# Mutating a nanobody against a CP12 domain-containing protein

The target was a CP12 domain-containing protein from Synechococcales.

Target sequence: MATIGDQLQTYRTALAEAQAKGDQAIARKIEQQIKDLEDFQQRHPDEAVAPSPLEVFCDLNPSDINCLVYDD

Starting nanobody, numbered sequentially along the chain: EVQLVESGGGLVQPGGSLRLSCAASGRTDLILTMAWYRQAPGKGRELVAGINFRGSTDYADSVKGRFTISRDNAKNTLYLQMNSLRPEDTAVYYCVARALREVGDVVLYSDPTEYWGQGTLVTVSS

All structures here were predicted, and all binding outcomes were computed from them rather than measured.

## Design 1: S56G

Once S56G was made, the binder was predicted to grip the target about as tightly as the starting design. Ser56, in the binder's CDR2 loop, had touched target Val69 and hydrogen-bonded to the backbone of target Tyr70. Glycine only grazed this stretch, suggesting that the serine contributed little. The mutation was not kept.

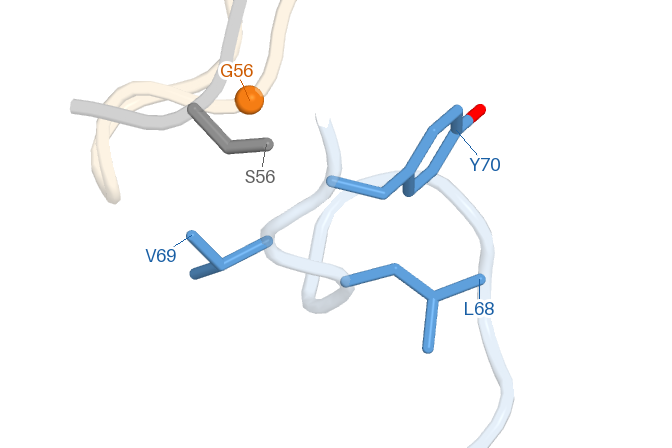
S56G beside target Leu68, Val69 and Tyr70, with the old side chain gray, the new residue orange and the target's residues blue. Dashes in these pictures mark polar contacts in a single prediction; some don't hold up in repeat predictions, and the text doesn't count them.

## Design 2: L108I

L108I neither helped nor hurt predicted binding. In CDR3, Leu108 had rested against target Lys29. Isoleucine, which branches closer to the backbone, hardly reached it, and binder Val107 lost its backbone hydrogen bond to target Gln33. These losses seemed tolerable, but leucine stayed.

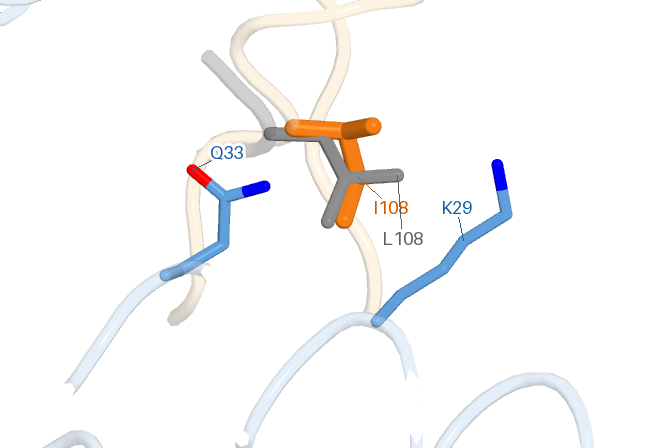
L108I near target Lys29 and Gln33.

## Design 3: R98V

As a result of R98V, predicted affinity increased. Both residues at this CDR3 position only brushed target Asn66, so the contacts did not explain the gain. A compact, uncharged side chain may have suited the base of the loop better. This became the best design so far.

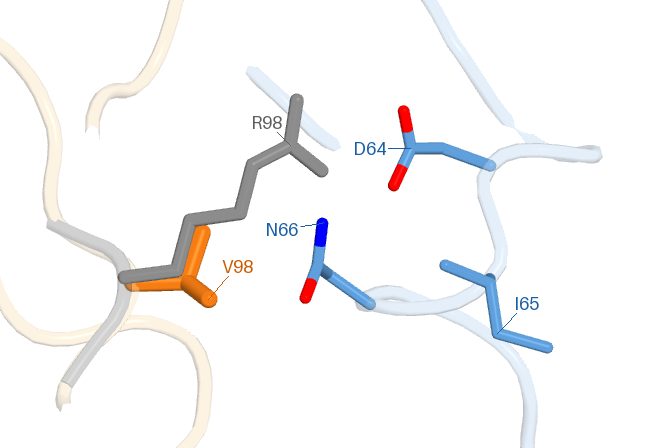
R98V near target Asp64, Ile65 and Asn66.

## Design 4: R54S and V107L

With R54S and V107L, the binder was expected to grip more loosely than the best design so far. In CDR2, Arg54 had formed a salt bridge with target Glu55, lain against Cys58 and Val69, and hydrogen-bonded to the Cys67 backbone. Binder Val107 had contacted target Gln33 and Pro53.

The variant could not be placed reliably and was dropped. Serine lacks arginine's reach and charge, a plausible cause, but neither mutation was tested alone.

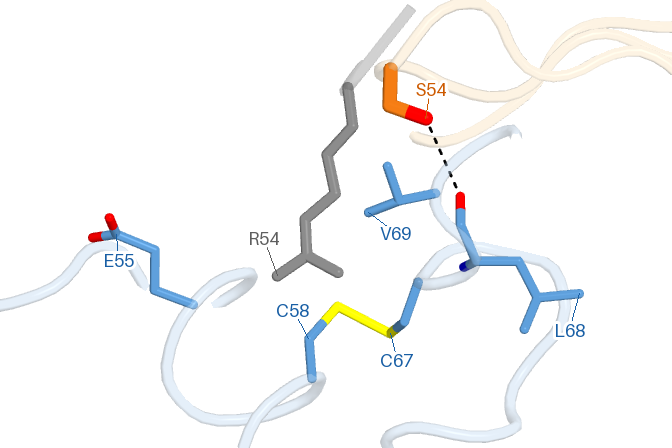
R54S with target Glu55, Cys58, Cys67 and Val69.

## Design 5: S56I

Binding was modelled for S56I, which neither helped nor hurt. The binder traded serine's hydrogen bond to the target Tyr70 backbone for isoleucine's contacts with target Leu68, Val69 and Asp71. As with glycine, the hydroxyl appeared dispensable, though Ser56 was retained.

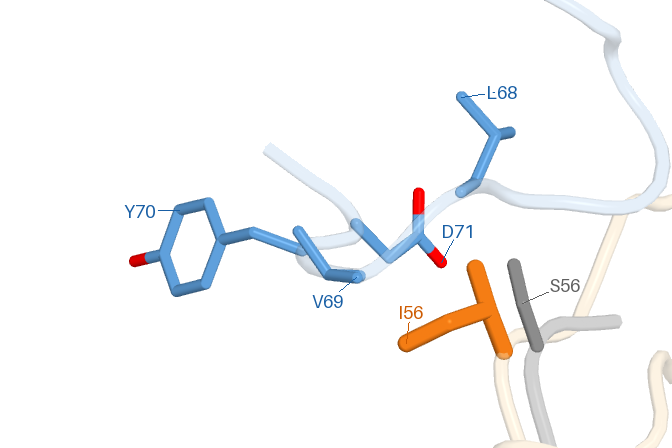
S56I alongside target Leu68 through Asp71.

## Design 6: L30Y and L100T

Following L30Y and L100T, computed affinity fell. Leu30 in CDR1 had touched target Pro53, while Leu100 in CDR3 had covered the target's hydrophobic patch of Pro53, Leu54 and Phe57. No dependable arrangement emerged for the variant. Small, polar threonine might have covered the patch poorly, or tyrosine might have crowded its edge. Both were discarded.

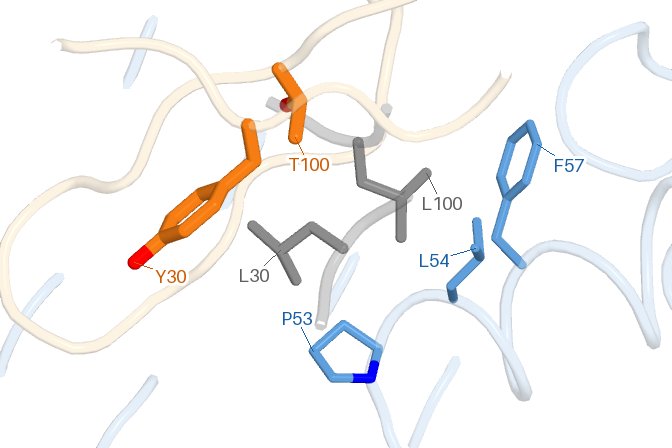
L30Y and L100T around target Pro53, Leu54 and Phe57.

## Design 7: D58N

After D58N, the modelled grip was about as tight as that of the best design so far. Asp58 in CDR2 had only skimmed target Tyr70, whereas neutral asparagine settled against it. The closer contact brought no evident benefit, and aspartate stayed.

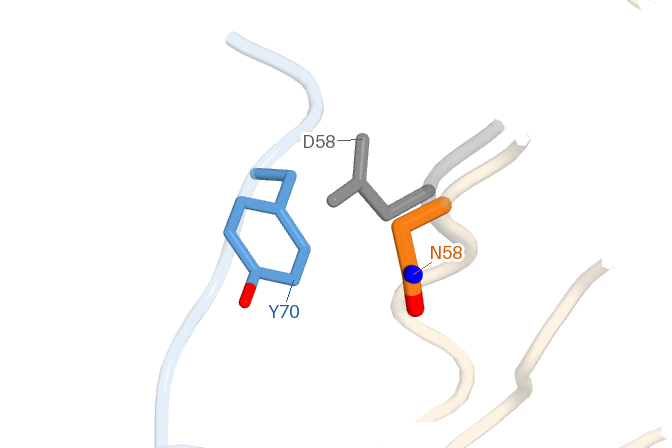
D58N next to target Tyr70.

## Design 8: P112L

P112L made no clear difference to predicted binding. Like proline, leucine at this CDR3 position offered a nonpolar surface to target Phe57. Elsewhere, binder Asn52 gained packing against target Asn66, while binder Val106 lost touch with target Ile30. The best design so far was unchanged.

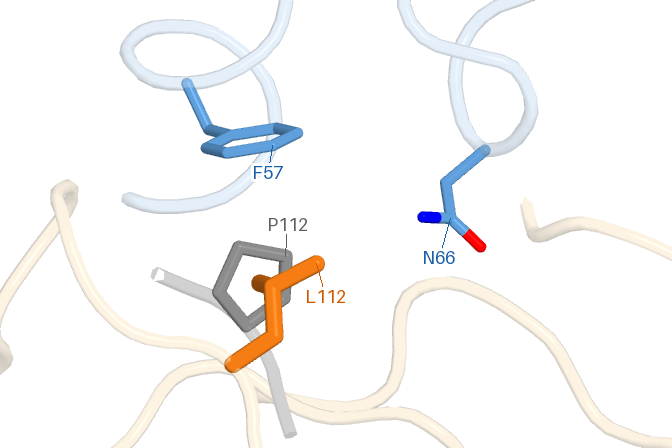
P112L with target Phe57 and Asn66.

## Design 9: S56T and D111S

With S56T and D111S, predicted affinity held. Binder Thr56 hydrogen-bonded to the target backbone at Leu68 instead of Tyr70 and leaned on both residues. In CDR3, Ser111 gave up aspartate's salt bridge to target Lys29, while Tyr109 gained contact with target Asp36. Either the bridge mattered little or the other changes offset its loss. Neither mutation was kept.

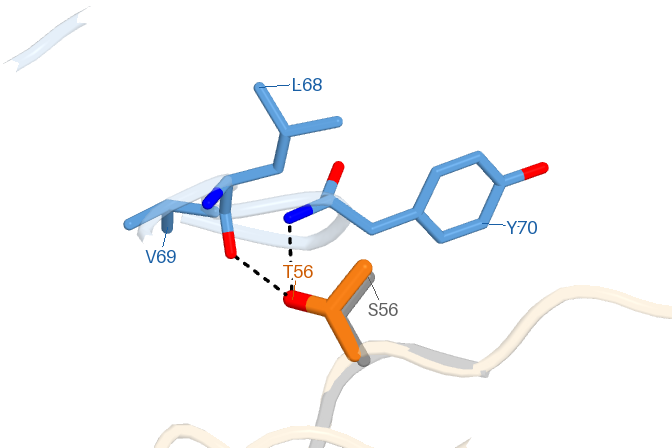
S56T beside target Leu68, Val69 and Tyr70.

## Design 10: V107I

Once V107I was made, the binder was predicted to hold on about as tightly as the best design so far. Isoleucine preserved valine's contact with target Pro53 and its hydrogen bond to target Gln33, which came from the binder's backbone. The extra carbon found no new partner, and this design was set aside.

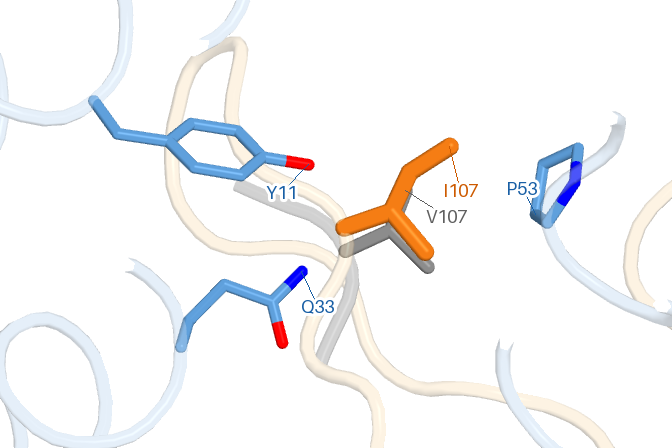
V107I among target Tyr11, Gln33 and Pro53.

## Design 11: L32T and R54M

Together, L32T and R54M hurt predicted binding. Leu32 in CDR1 had nestled against target Leu54, Phe57 and Asn66, and threonine offered less nonpolar surface. Methionine could not reproduce binder Arg54's salt bridge to target Glu55. Either change could have been responsible, and the variant's position on the target was too uncertain to interpret. Both were dropped.

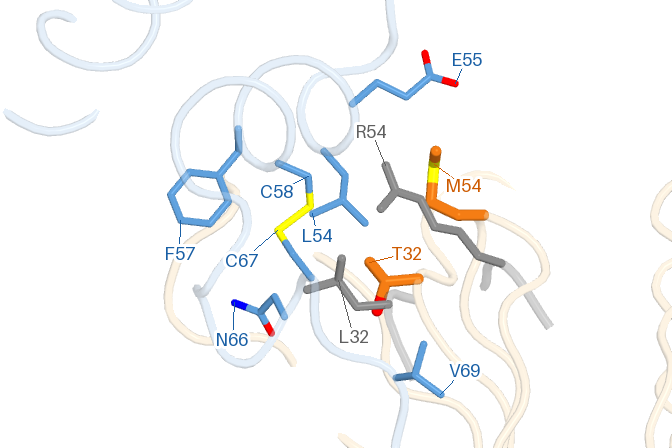
L32T and R54M with target Leu54, Glu55, Phe57 and Asn66.

## Design 12: L100H

As a result of L100H, computed affinity decreased. Binder Leu100 had sat against target Pro53, Leu54 and Phe57, and with histidine no trustworthy complex was obtained. This single mutation suggested that the patch preferred a nonpolar partner, consistent with the earlier design containing Thr100. Leucine stayed.

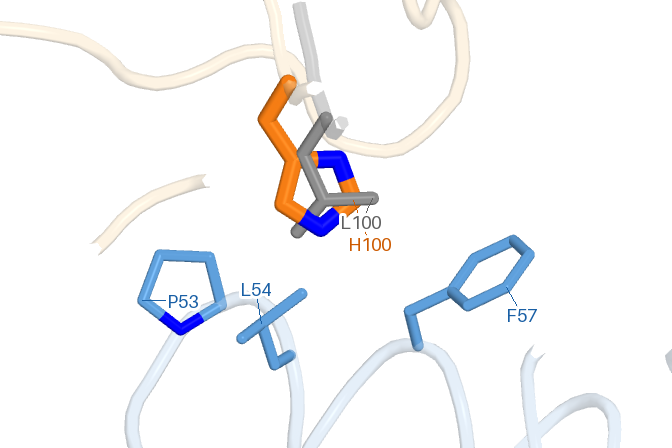
L100H facing target Pro53, Leu54 and Phe57.

## Design 13: N52F

With N52F, the expected grip roughly matched that of the best design so far. Asn52 in CDR2 had hydrogen-bonded to the target backbone at Asn66 and Leu68, whereas phenylalanine lay against target Ile65 and Asn66.

Its neighbors adjusted too. Binder Phe53 gained packing and a backbone hydrogen bond with target Asn66. Binder Arg54 let go of target Cys58 and Val69 and touched Cys67 without its former hydrogen bond. The new contacts may have balanced those lost, and the mutation was not adopted.

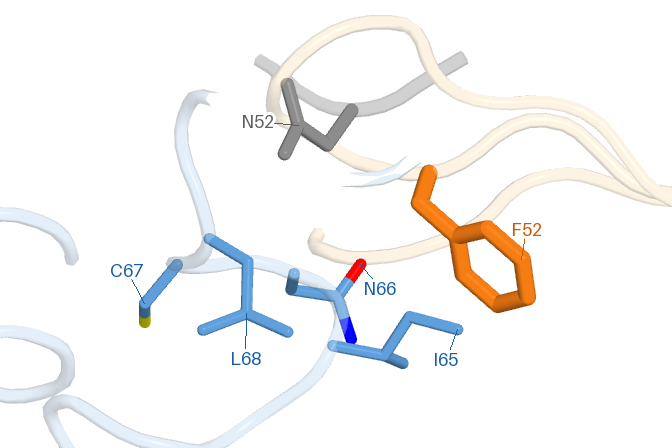
N52F along target Ile65 through Leu68.

## Design 14: L30G

Binding was computed for L30G, and the mutation helped. Binder Leu30 had touched target Pro53, while glycine only grazed target Leu54. Binder Asp58 and Val98 gained contact with target Tyr70 and Asn66, respectively, although binder Val106 lost target Ile30. Less bulk or more flexibility in CDR1 may have let the binder seat better. L30G joined R98V in the best design so far.

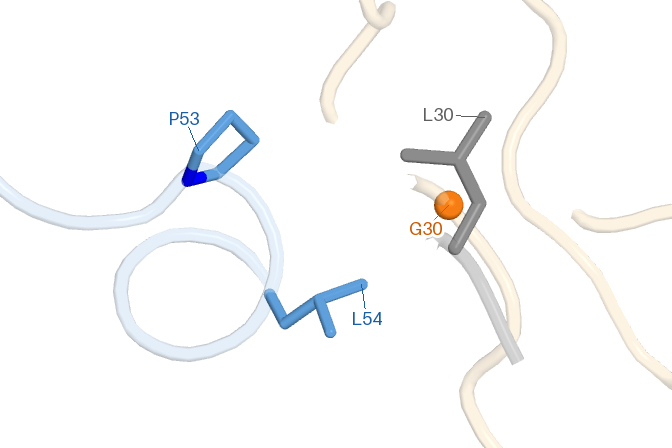
L30G near target Pro53 and Leu54.

## Design 15: N52S

Following N52S, predicted affinity dropped sharply. Binder Asn52 had bonded to the target backbone at Asn66 and Leu68, but the serine variant had no reliable placement and was rejected. Since phenylalanine had been tolerated, albeit before L30G, lost hydrogen bonds seemed an incomplete explanation. Serine was perhaps too short to keep them and too small to compensate through packing.

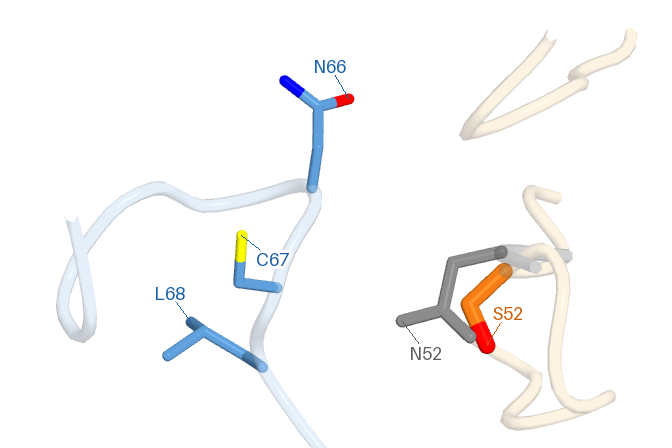
N52S laid onto the earlier design's pose, with target Asn66, Cys67 and Leu68.

## Design 16: V103Q

Once V103Q was made, the modelled grip was looser than that of the best design so far. Both residues at this CDR3 position touched target Ile26, but polar glutamine was probably a poorer match for that hydrophobic side chain. Binder Asp58 also lost contact with target Tyr70, and binder Asp111 lost its salt bridge to target Lys29. Valine stayed.

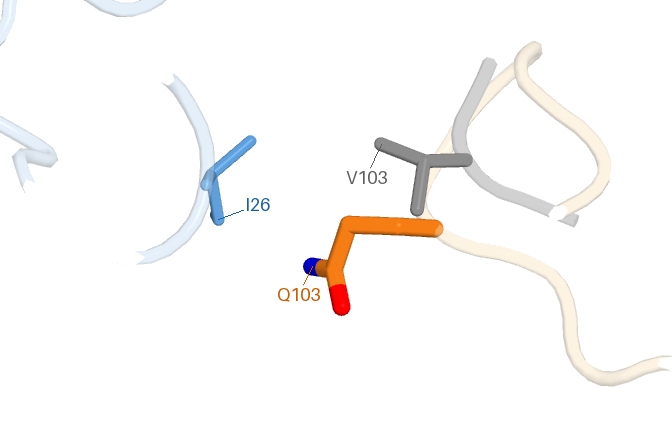
V103Q beside target Ile26.

## Design 17: V107I and P112L

Combining V107I and P112L helped predicted binding greatly. Binder Ile107 kept valine's contacts with target Gln33 and Pro53, and binder Leu112 still met target Phe57. Between them, binder Tyr109 exchanged a hydrogen bond to target Tyr11 for one to target Asp36 and gained contact with Phe57. Binder Val98 lost its packing against target Asn66.

The larger side chains may have repositioned Tyr109 together. Each mutation had been neutral alone, but those designs lacked L30G, so the background could also have mattered. Both were kept.

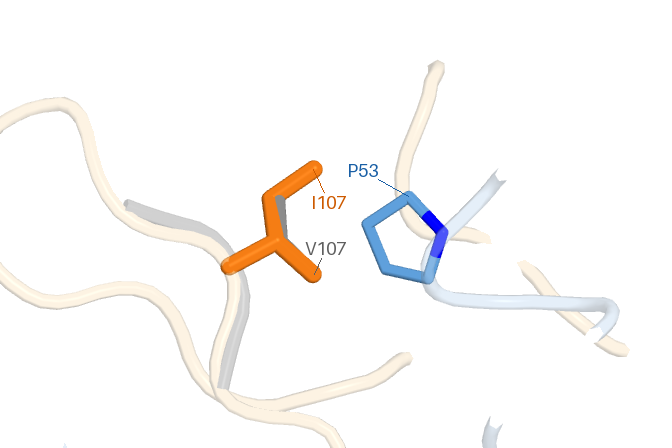
V107I against target Pro53.

## The final design: L30G, R98V, V107I and P112L

Design 17 was the best overall and was predicted to bind far better than the starting nanobody.

Final sequence: EVQLVESGGGLVQPGGSLRLSCAASGRTDGILTMAWYRQAPGKGRELVAGINFRGSTDYADSVKGRFTISRDNAKNTLYLQMNSLRPEDTAVYYCVAVALREVGDVILYSDLTEYWGQGTLVTVSS

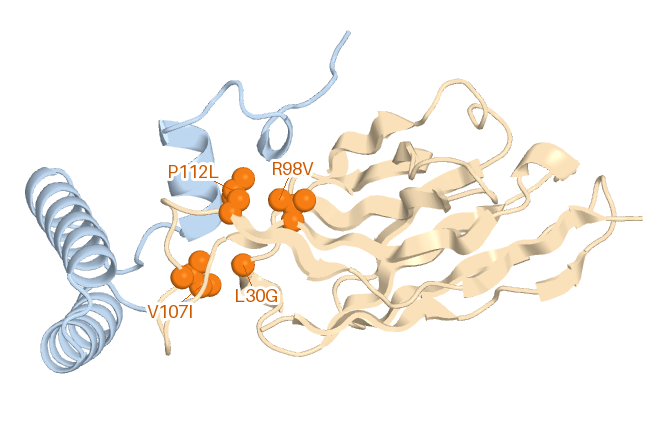
The final complex, with the target pale blue, the binder pale orange and the side chains that differ from the start as orange spheres.

## What this target wanted from a binder

The predictions favored nonpolar cover over target Pro53, Leu54 and Phe57, supplied by binder Leu32, Phe53, Leu100, Ile107, Tyr109 and Leu112, along with a hydrophobic Val103 against target Ile26. They also favored small binder residues at positions 30 and 98, and Ile107 and Leu112 as a pair.

In the favored design, binder Thr33 and Asn52 hydrogen-bonded around target Asn66, long, positive Arg54 reached target Glu55, and Tyr109 bonded to target Gln33 and Asp36. Binder position 56 accepted varied side chains, and positions 58 and 108 tolerated conservative changes.

The predictions argued against serine at binder position 52 and against the polar replacements tried at 100 and 103. Replacing binder Leu32 or Arg54 also looked risky, although that evidence came only from paired mutations.